Edits to a minibinder against integration host factor subunit alpha

The target is bacterial integration host factor subunit alpha: MAQTLTRADLAERLHAEIGLSRAESSDLVEGVLNEISAALLNGENVKLSSFGSFMLRKKGLRIGRNPKTGVEVPIQPRTVLTFRPSQLLRQHIND

The starting design is a 64-residue minibinder: MSEENRRKKRELYRIFHELAIAAGQIMFEGLQAMGFSDEEIERRINAALQRIAEYFERVAKQFD

Backbone model:
């Protein structure tokens, strides 16, 4: 994936677009990074967010046949991540 | 709530939406590379989403 979130980019957006203080922006960014790190290191059960959920879906799962050789070739499925925003989040974004 | 605060809340939630997608993709790729099952990956990403949402909710209350 080519897009990389930098700490400075996210904090500056929060400060410039929302008007959070620089300290508030930094604290929010650090919290997000800590949750990313925790997800990579730990696993805790948590209720689904009222703002939406992520779902993993398999795409392209099937067995293909090479028409030239007749050999069955597995088409490797791809797992993709989909985010489904909740109604509440949609309302906030379009308010 | 003032119109300025309504605008700020709207933009804050738009940032949350963009961030959630980006963070989810980062976690998905990392957890997948570590060999976690799809079910465990989904569970961990949604747990992180809940915690990230809690941070954004606390900030959003400043504009109530």
């Amino acid at each position: 994936m080519a897009q990389t979130l930098t700490r400075a980019d996210l904090a500056e957006r929060l400060h410039a677009e929302i008007g959070l203080s620089r300290a508030e922006s930094s604290d929010l960014v650090e919290g997000v990074l800590n949750e990313i790190s925790a997800a990579l290191l730990n696993g805790e059960n948590v209720k689904l967010s009222s703002f939406g959920s992520f779902m993993l879906r398999k795409k392209g799962l099937r067995i293909g046949r090479n028409p030239k050789t007749g050999v069955e070739v597995p088409i490797q499925p791809r797992t993709v991540l989909t985010f489904r925003p909740s109604q509440l989040l949609r309302q906030h974004i379009n308010d | 709530m003032s119109e300025e605060n309504r605008r700020k809340k709207r933009e804050l939630y738009r940032i949350f939406h963009e961030l959630a997608i980006a963070a989810g993709q980062i976690m998905f790729e990392g957890l997948q590379a570590m060999g976690f099952s799809d079910e465990e990956i989904e569970r961990r990403i949604n747990a992180a989403l809940q915690r990230i949402a809690e941070y954004f909710e606390r900030v959003a209350k400043q504009f109530d």

All structures and outcomes described here are computed predictions, and none has been measured.

The Y13Q and I52K mutant is predicted to reduce binding relative to its parent, the best design so far, which here is the starting design. Neither can be placed reliably on the target, so contacts cannot explain the difference. Both edits are dropped.

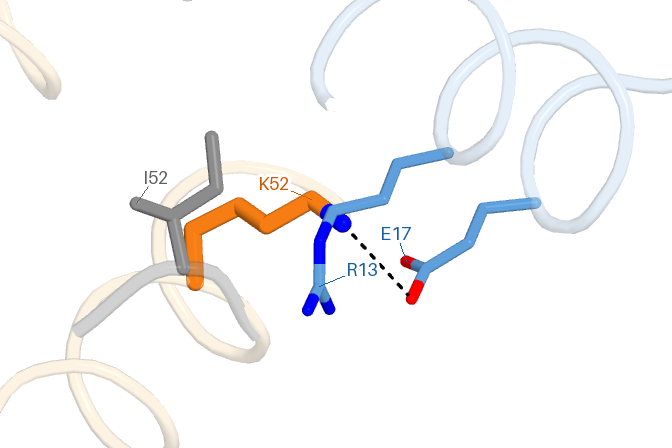
I52K near target Arg13 and Glu17, with the old binder laid onto the new pose, the old side chain gray, the new one orange and target residues blue. Dashes in these pictures mark polar contacts in a single prediction; the text goes by what most predictions agree on, which may be fewer bonds.

Consider G30A with Y55R, which improves predicted binding. The binder now takes a well-defined position, its Ala30 against target Leu40 and its Arg55 against target Gly31 and Glu35. A salt bridge to Glu35, which tyrosine cannot form, may help anchor helix 2, although either edit could be responsible. This mutant becomes the parent.

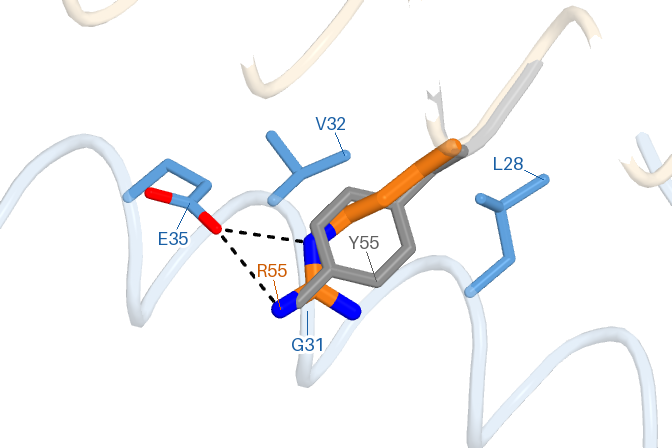
Y55R with target Leu28, Gly31, Val32 and Glu35.

The outcome of H17A is no real change in computed binding. Binder His17, in helix 1, rests on target Phe83, Leu89 and Ile93, whereas alanine only grazes the last two. The histidine's packing apparently adds little net benefit. The parent is kept.

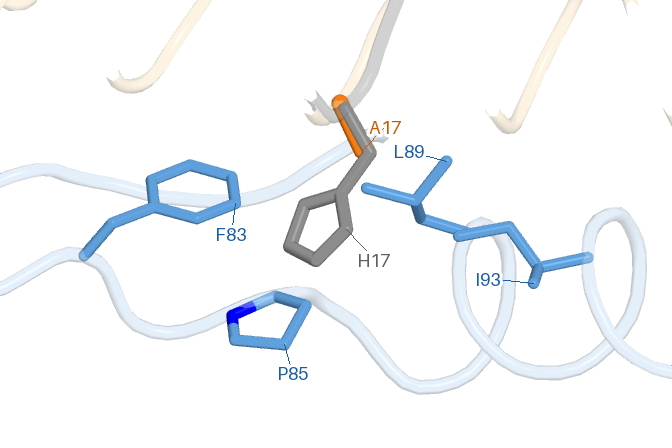
H17A with target Phe83, Pro85, Leu89 and Ile93.

With R44A and R55T, the binder is expected to bind more weakly than the parent. In helix 2, Arg44 hydrogen-bonds to the target backbone at Ala39, Leu40 and Asn42, and Arg55 pairs with target Glu35. The mutant has no reliable placement, plausibly because short, neutral side chains cannot supply these links, and is discarded.

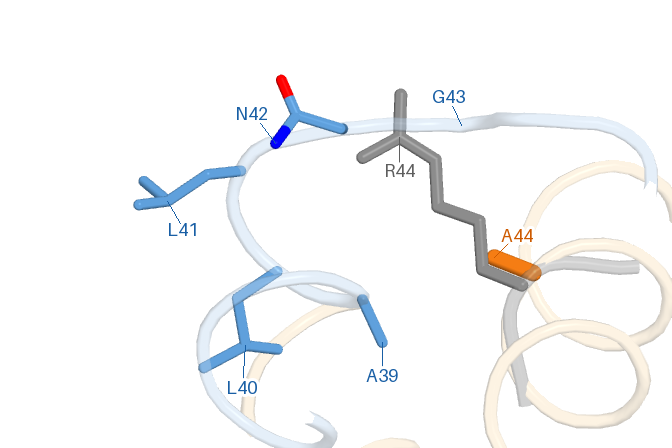
R44A laid onto the earlier pose, with target Ala39 through Gly43.

What L49F does to predicted binding is improve it greatly. Binder Leu49, in helix 2, touches target Ser49, Phe54 and Phe83; phenylalanine keeps these and adds Phe51 and Gly52. The larger ring probably fills this aromatic pocket better, outweighing a lost contact between binder Asn46 and target Ser53. The edit is carried forward.

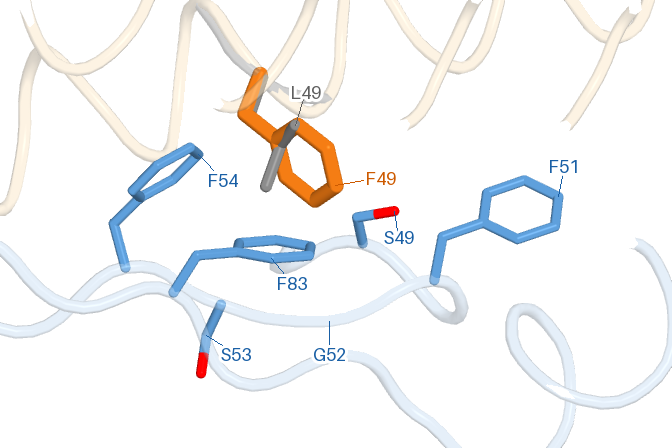
L49F with target Ser49, Phe51, Gly52, Phe54 and Phe83.

Consider L19W, which strengthens modelled binding. In helix 1, Leu19 meets target Leu10 and Val32, while tryptophan spans Leu10, Leu14 and Val29. Binder Phe63 also gains contact with target Leu20. The broad indole likely buries more of this aliphatic surface, and the mutant becomes the parent.

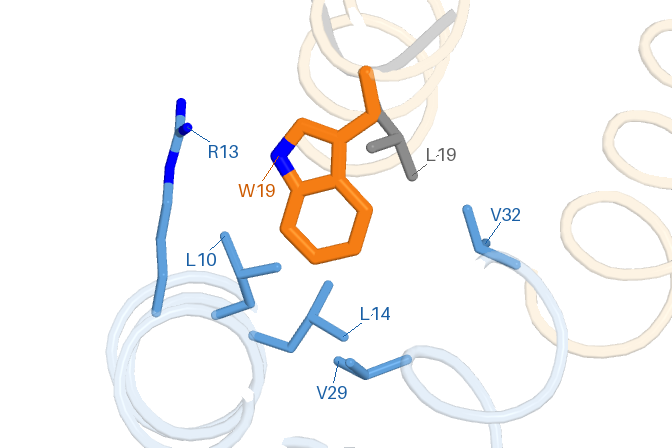
L19W with target Leu10, Leu14, Val29 and Val32.

The outcome of R10P, G24P, E40F and R51Q together is a large predicted loss of binding. Binder Pro10 lacks the arginine's contact with target Ile93 and its hydrogen bond to the Asp95 backbone. Binder Pro24 meets target Phe54, binder Phe40 only brushes target Leu40, and binder Gln51 still touches target Glu35. Two prolines may distort helix 1, consistent with its Trp19 trading target Leu14 and Val29 for Val32. None of the edits is kept.

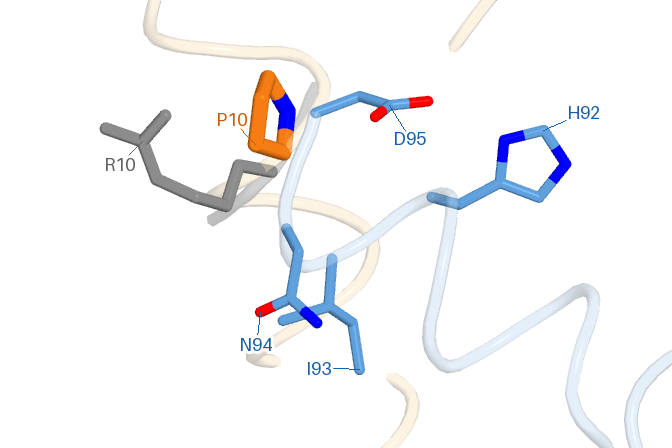
R10P with target His92 through Asp95.

Carrying I45M and F49R, the binder is predicted to bind more weakly than the parent. Binder Ile45 lies against target Phe54 and Leu81, and binder Phe49 fills the aromatic pocket; neither replacement holds a steady contact. The binder shifts, bringing its Arg14 into a salt bridge with target Glu17 but near the like charge of target Arg13. The pocket probably disfavors a buried charge, though methionine may contribute. The parent stands.

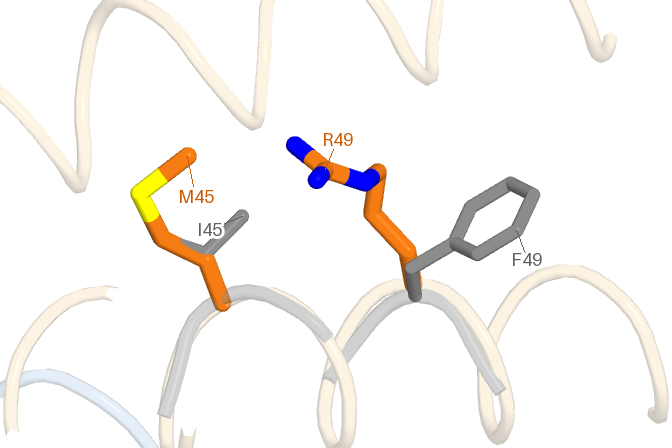
F49R and I45M, with the old binder laid onto the new pose and no target residue close enough to draw.

The combined effect of K8T, A23I, I26Y and A47G is to improve computed binding. In helix 1, Ile23 keeps the alanine's contact with target Ile36, Tyr26 settles against Ile36 where isoleucine only skimmed it, and Thr8 largely gives up the lysine's contact with target Ile18. Binder position 47 has no steady contact before or after. Binder Tyr13 gains target Leu89, and binder Met27 replaces Ala30 against target Leu40. Fuller coverage of Ile36 is a plausible but unisolated cause. All four edits are carried forward.

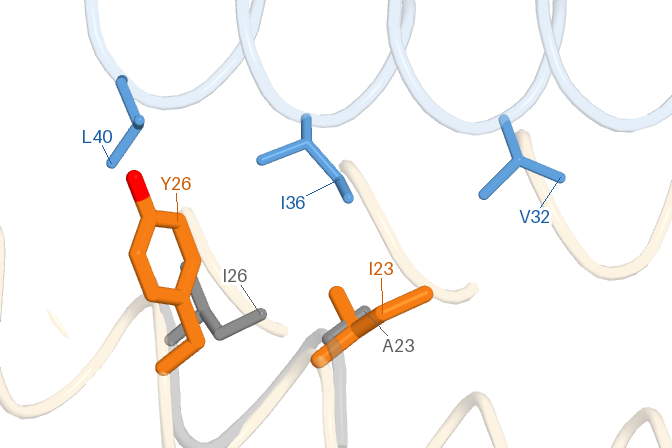
A23I and I26Y with target Val32, Ile36 and Leu40.

Consider R6Y, E18H, R51V and A53P, which together sharply worsen predicted binding. In the parent, Arg6 has no steady partner, Glu18 forms a salt bridge with target Arg13, and Arg51 and Ala53 touch target Glu35 and Phe51, respectively. The mutant cannot be placed confidently, perhaps because it loses a charge pair and puts proline within helix 2. It is set aside.

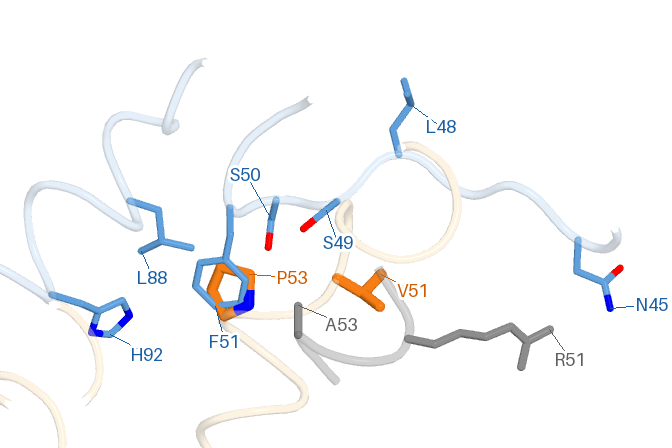
R51V and A53P laid onto the earlier pose, with target Asn45, Leu48, Ser49 and Phe51.

The outcome of I15E with N46F is a large loss of modelled binding. Binder Ile15 sits against target Leu14 and Ile18, and binder Asn46 hydrogen-bonds to the backbone of target Phe54. Glutamate would bring charge to a hydrophobic patch, and a phenyl ring cannot make that bond, so either might explain why the mutant finds no clear position. Neither is retained.

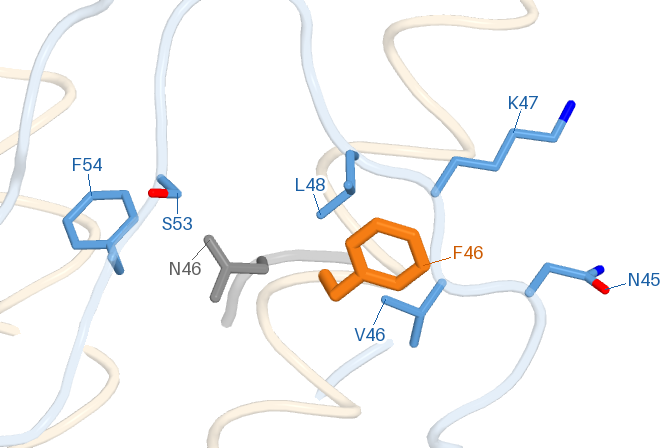
N46F laid onto the earlier pose, with target Asn45 through Leu48, Ser53 and Phe54.

With R14K, M27I, R51K and R55I, the binder is expected to bind far more weakly than the parent. Binder Lys14 still touches target Ile93 but loses the hydrogen bond to its backbone, and binder Ile27 no longer reaches target Leu40. In helix 2, Lys51 stays against target Glu35, while Ile55 touches target Leu28 and Gly31 and forfeits the Glu35 salt bridge. These losses may add up, and the parent is unchanged.

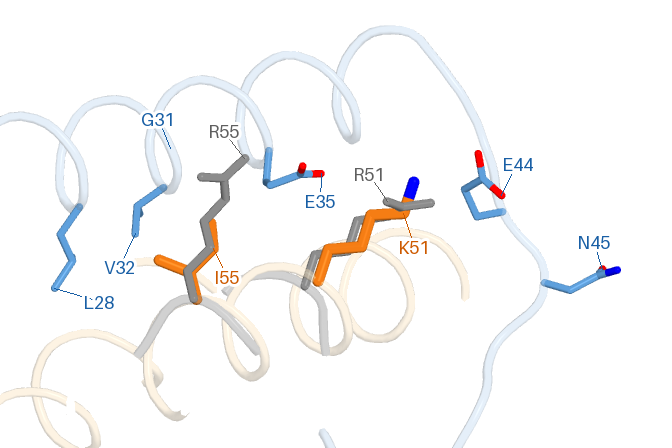
R55I and R51K with target Leu28, Gly31, Val32 and Glu35.

What E11L and F49L do to predicted binding is reduce it. Binder position 11 only grazes target Glu17 and Ile18 with either side chain, whereas binder Leu49 gives up the ring's contacts with target Phe51 and Gly52. This mirrors the single L49F edit, making the missing ring the likelier cause. Both edits are dropped.

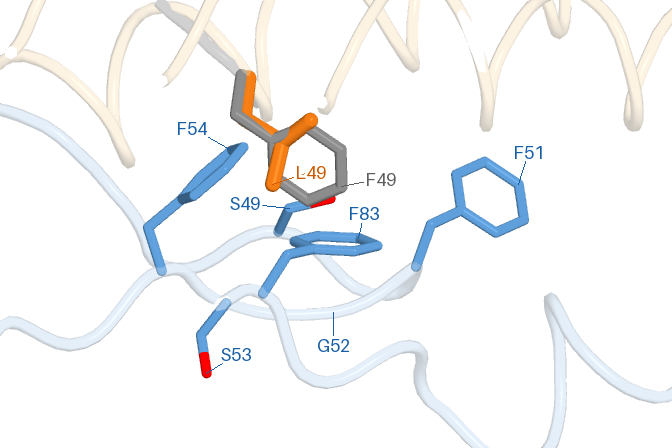
F49L with target Ser49, Phe51, Gly52, Phe54 and Phe83.

Consider Q50N with A53S, which improves computed binding. In helix 2, Asn50 loses the glutamine's hydrogen bonds to target Ser49 but touches Leu48 as well as Lys47 and Ser49. Binder Ser53 keeps the alanine's contact with target Phe51 and adds its own hydrogen bond to target Ser49. Compact polar side chains may fit this loop better, and the pair is carried forward.

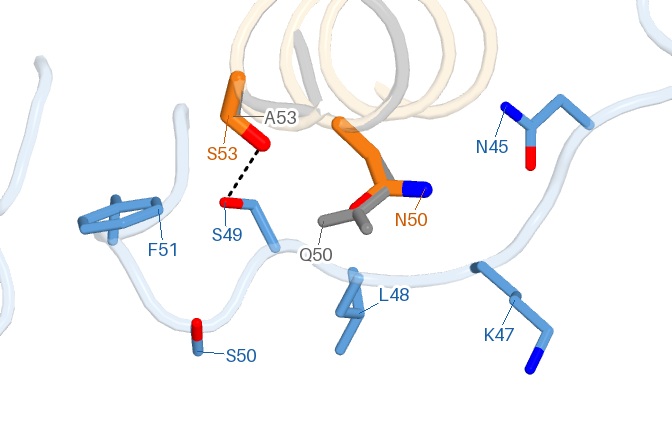
Q50N and A53S with target Lys47, Leu48, Ser49 and Phe51.

The outcome of V59A is essentially no change in predicted binding. Binder Val59, late in helix 2, touches target Leu20 and Leu28, and alanine keeps only Leu20. That Leu28 contact seems dispensable, but the parent retains valine.

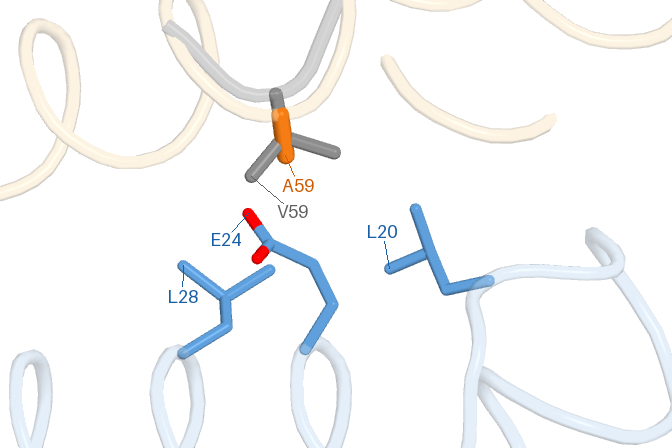
V59A with target Leu20, Glu24 and Leu28.

Bearing D38L and R44H, the binder is predicted to bind far more weakly than the parent. In helix 2, Leu38 keeps the aspartate's contact with target Leu56 and adds Thr79. Binder His44 still touches target Gly43 but loses Asn42 and the hydrogen bond to the Leu40 backbone. Histidine may lack the necessary reach, in keeping with the mutant containing R44A, though neither tests position 44 alone. The edits are discarded.

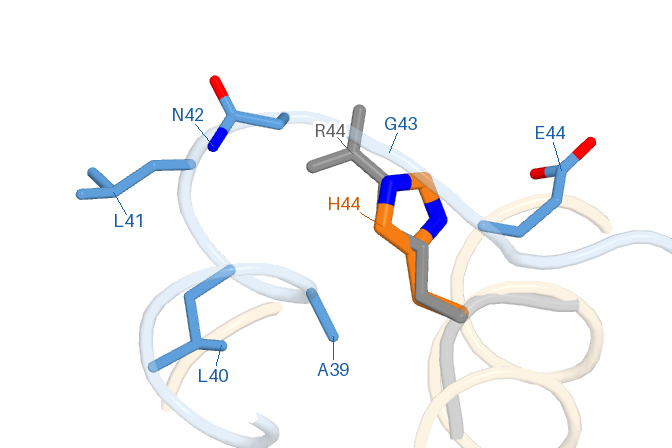
R44H with target Ala39 through Glu44.

The best design overall carries K8T, L19W, A23I, I26Y, G30A, A47G, L49F, Q50N, A53S and Y55R. It has a confidently modelled interface and is predicted to bind far better than the starting design.

Its sequence is: MSEENRRTKRELYRIFHEWAIAIGQYMFEALQAMGFSDEEIERRINGAFNRISERFERVAKQFD

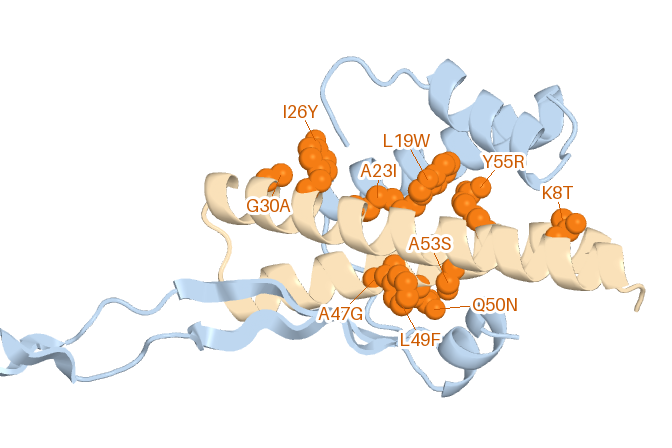
The final complex, with the target pale blue, the binder pale orange and side chains that differ from the start as orange spheres.

Against this target, the predictions most clearly favor large aromatic side chains at two binder positions: Phe49 among target Phe51, Phe54 and Phe83, and Trp19 against target Leu10, Leu14 and Val29. Grouped edits suggest, less directly, hydrophobic residues at binder positions 15 and 45, and bulky ones at 23, 26 and 27 around target Ile36. They also favor a polar border on the binder: Arg55 paired with target Glu35, Arg44 and Asn46 reaching the target backbone, and Asn50 and Ser53 beside the target's Ser49 loop. Binder positions 17 and 59 tolerate alanine. The predictions argue against prolines within the helices, charges facing hydrophobic patches, and shorter replacements for the arginines that form salt bridges or backbone hydrogen bonds.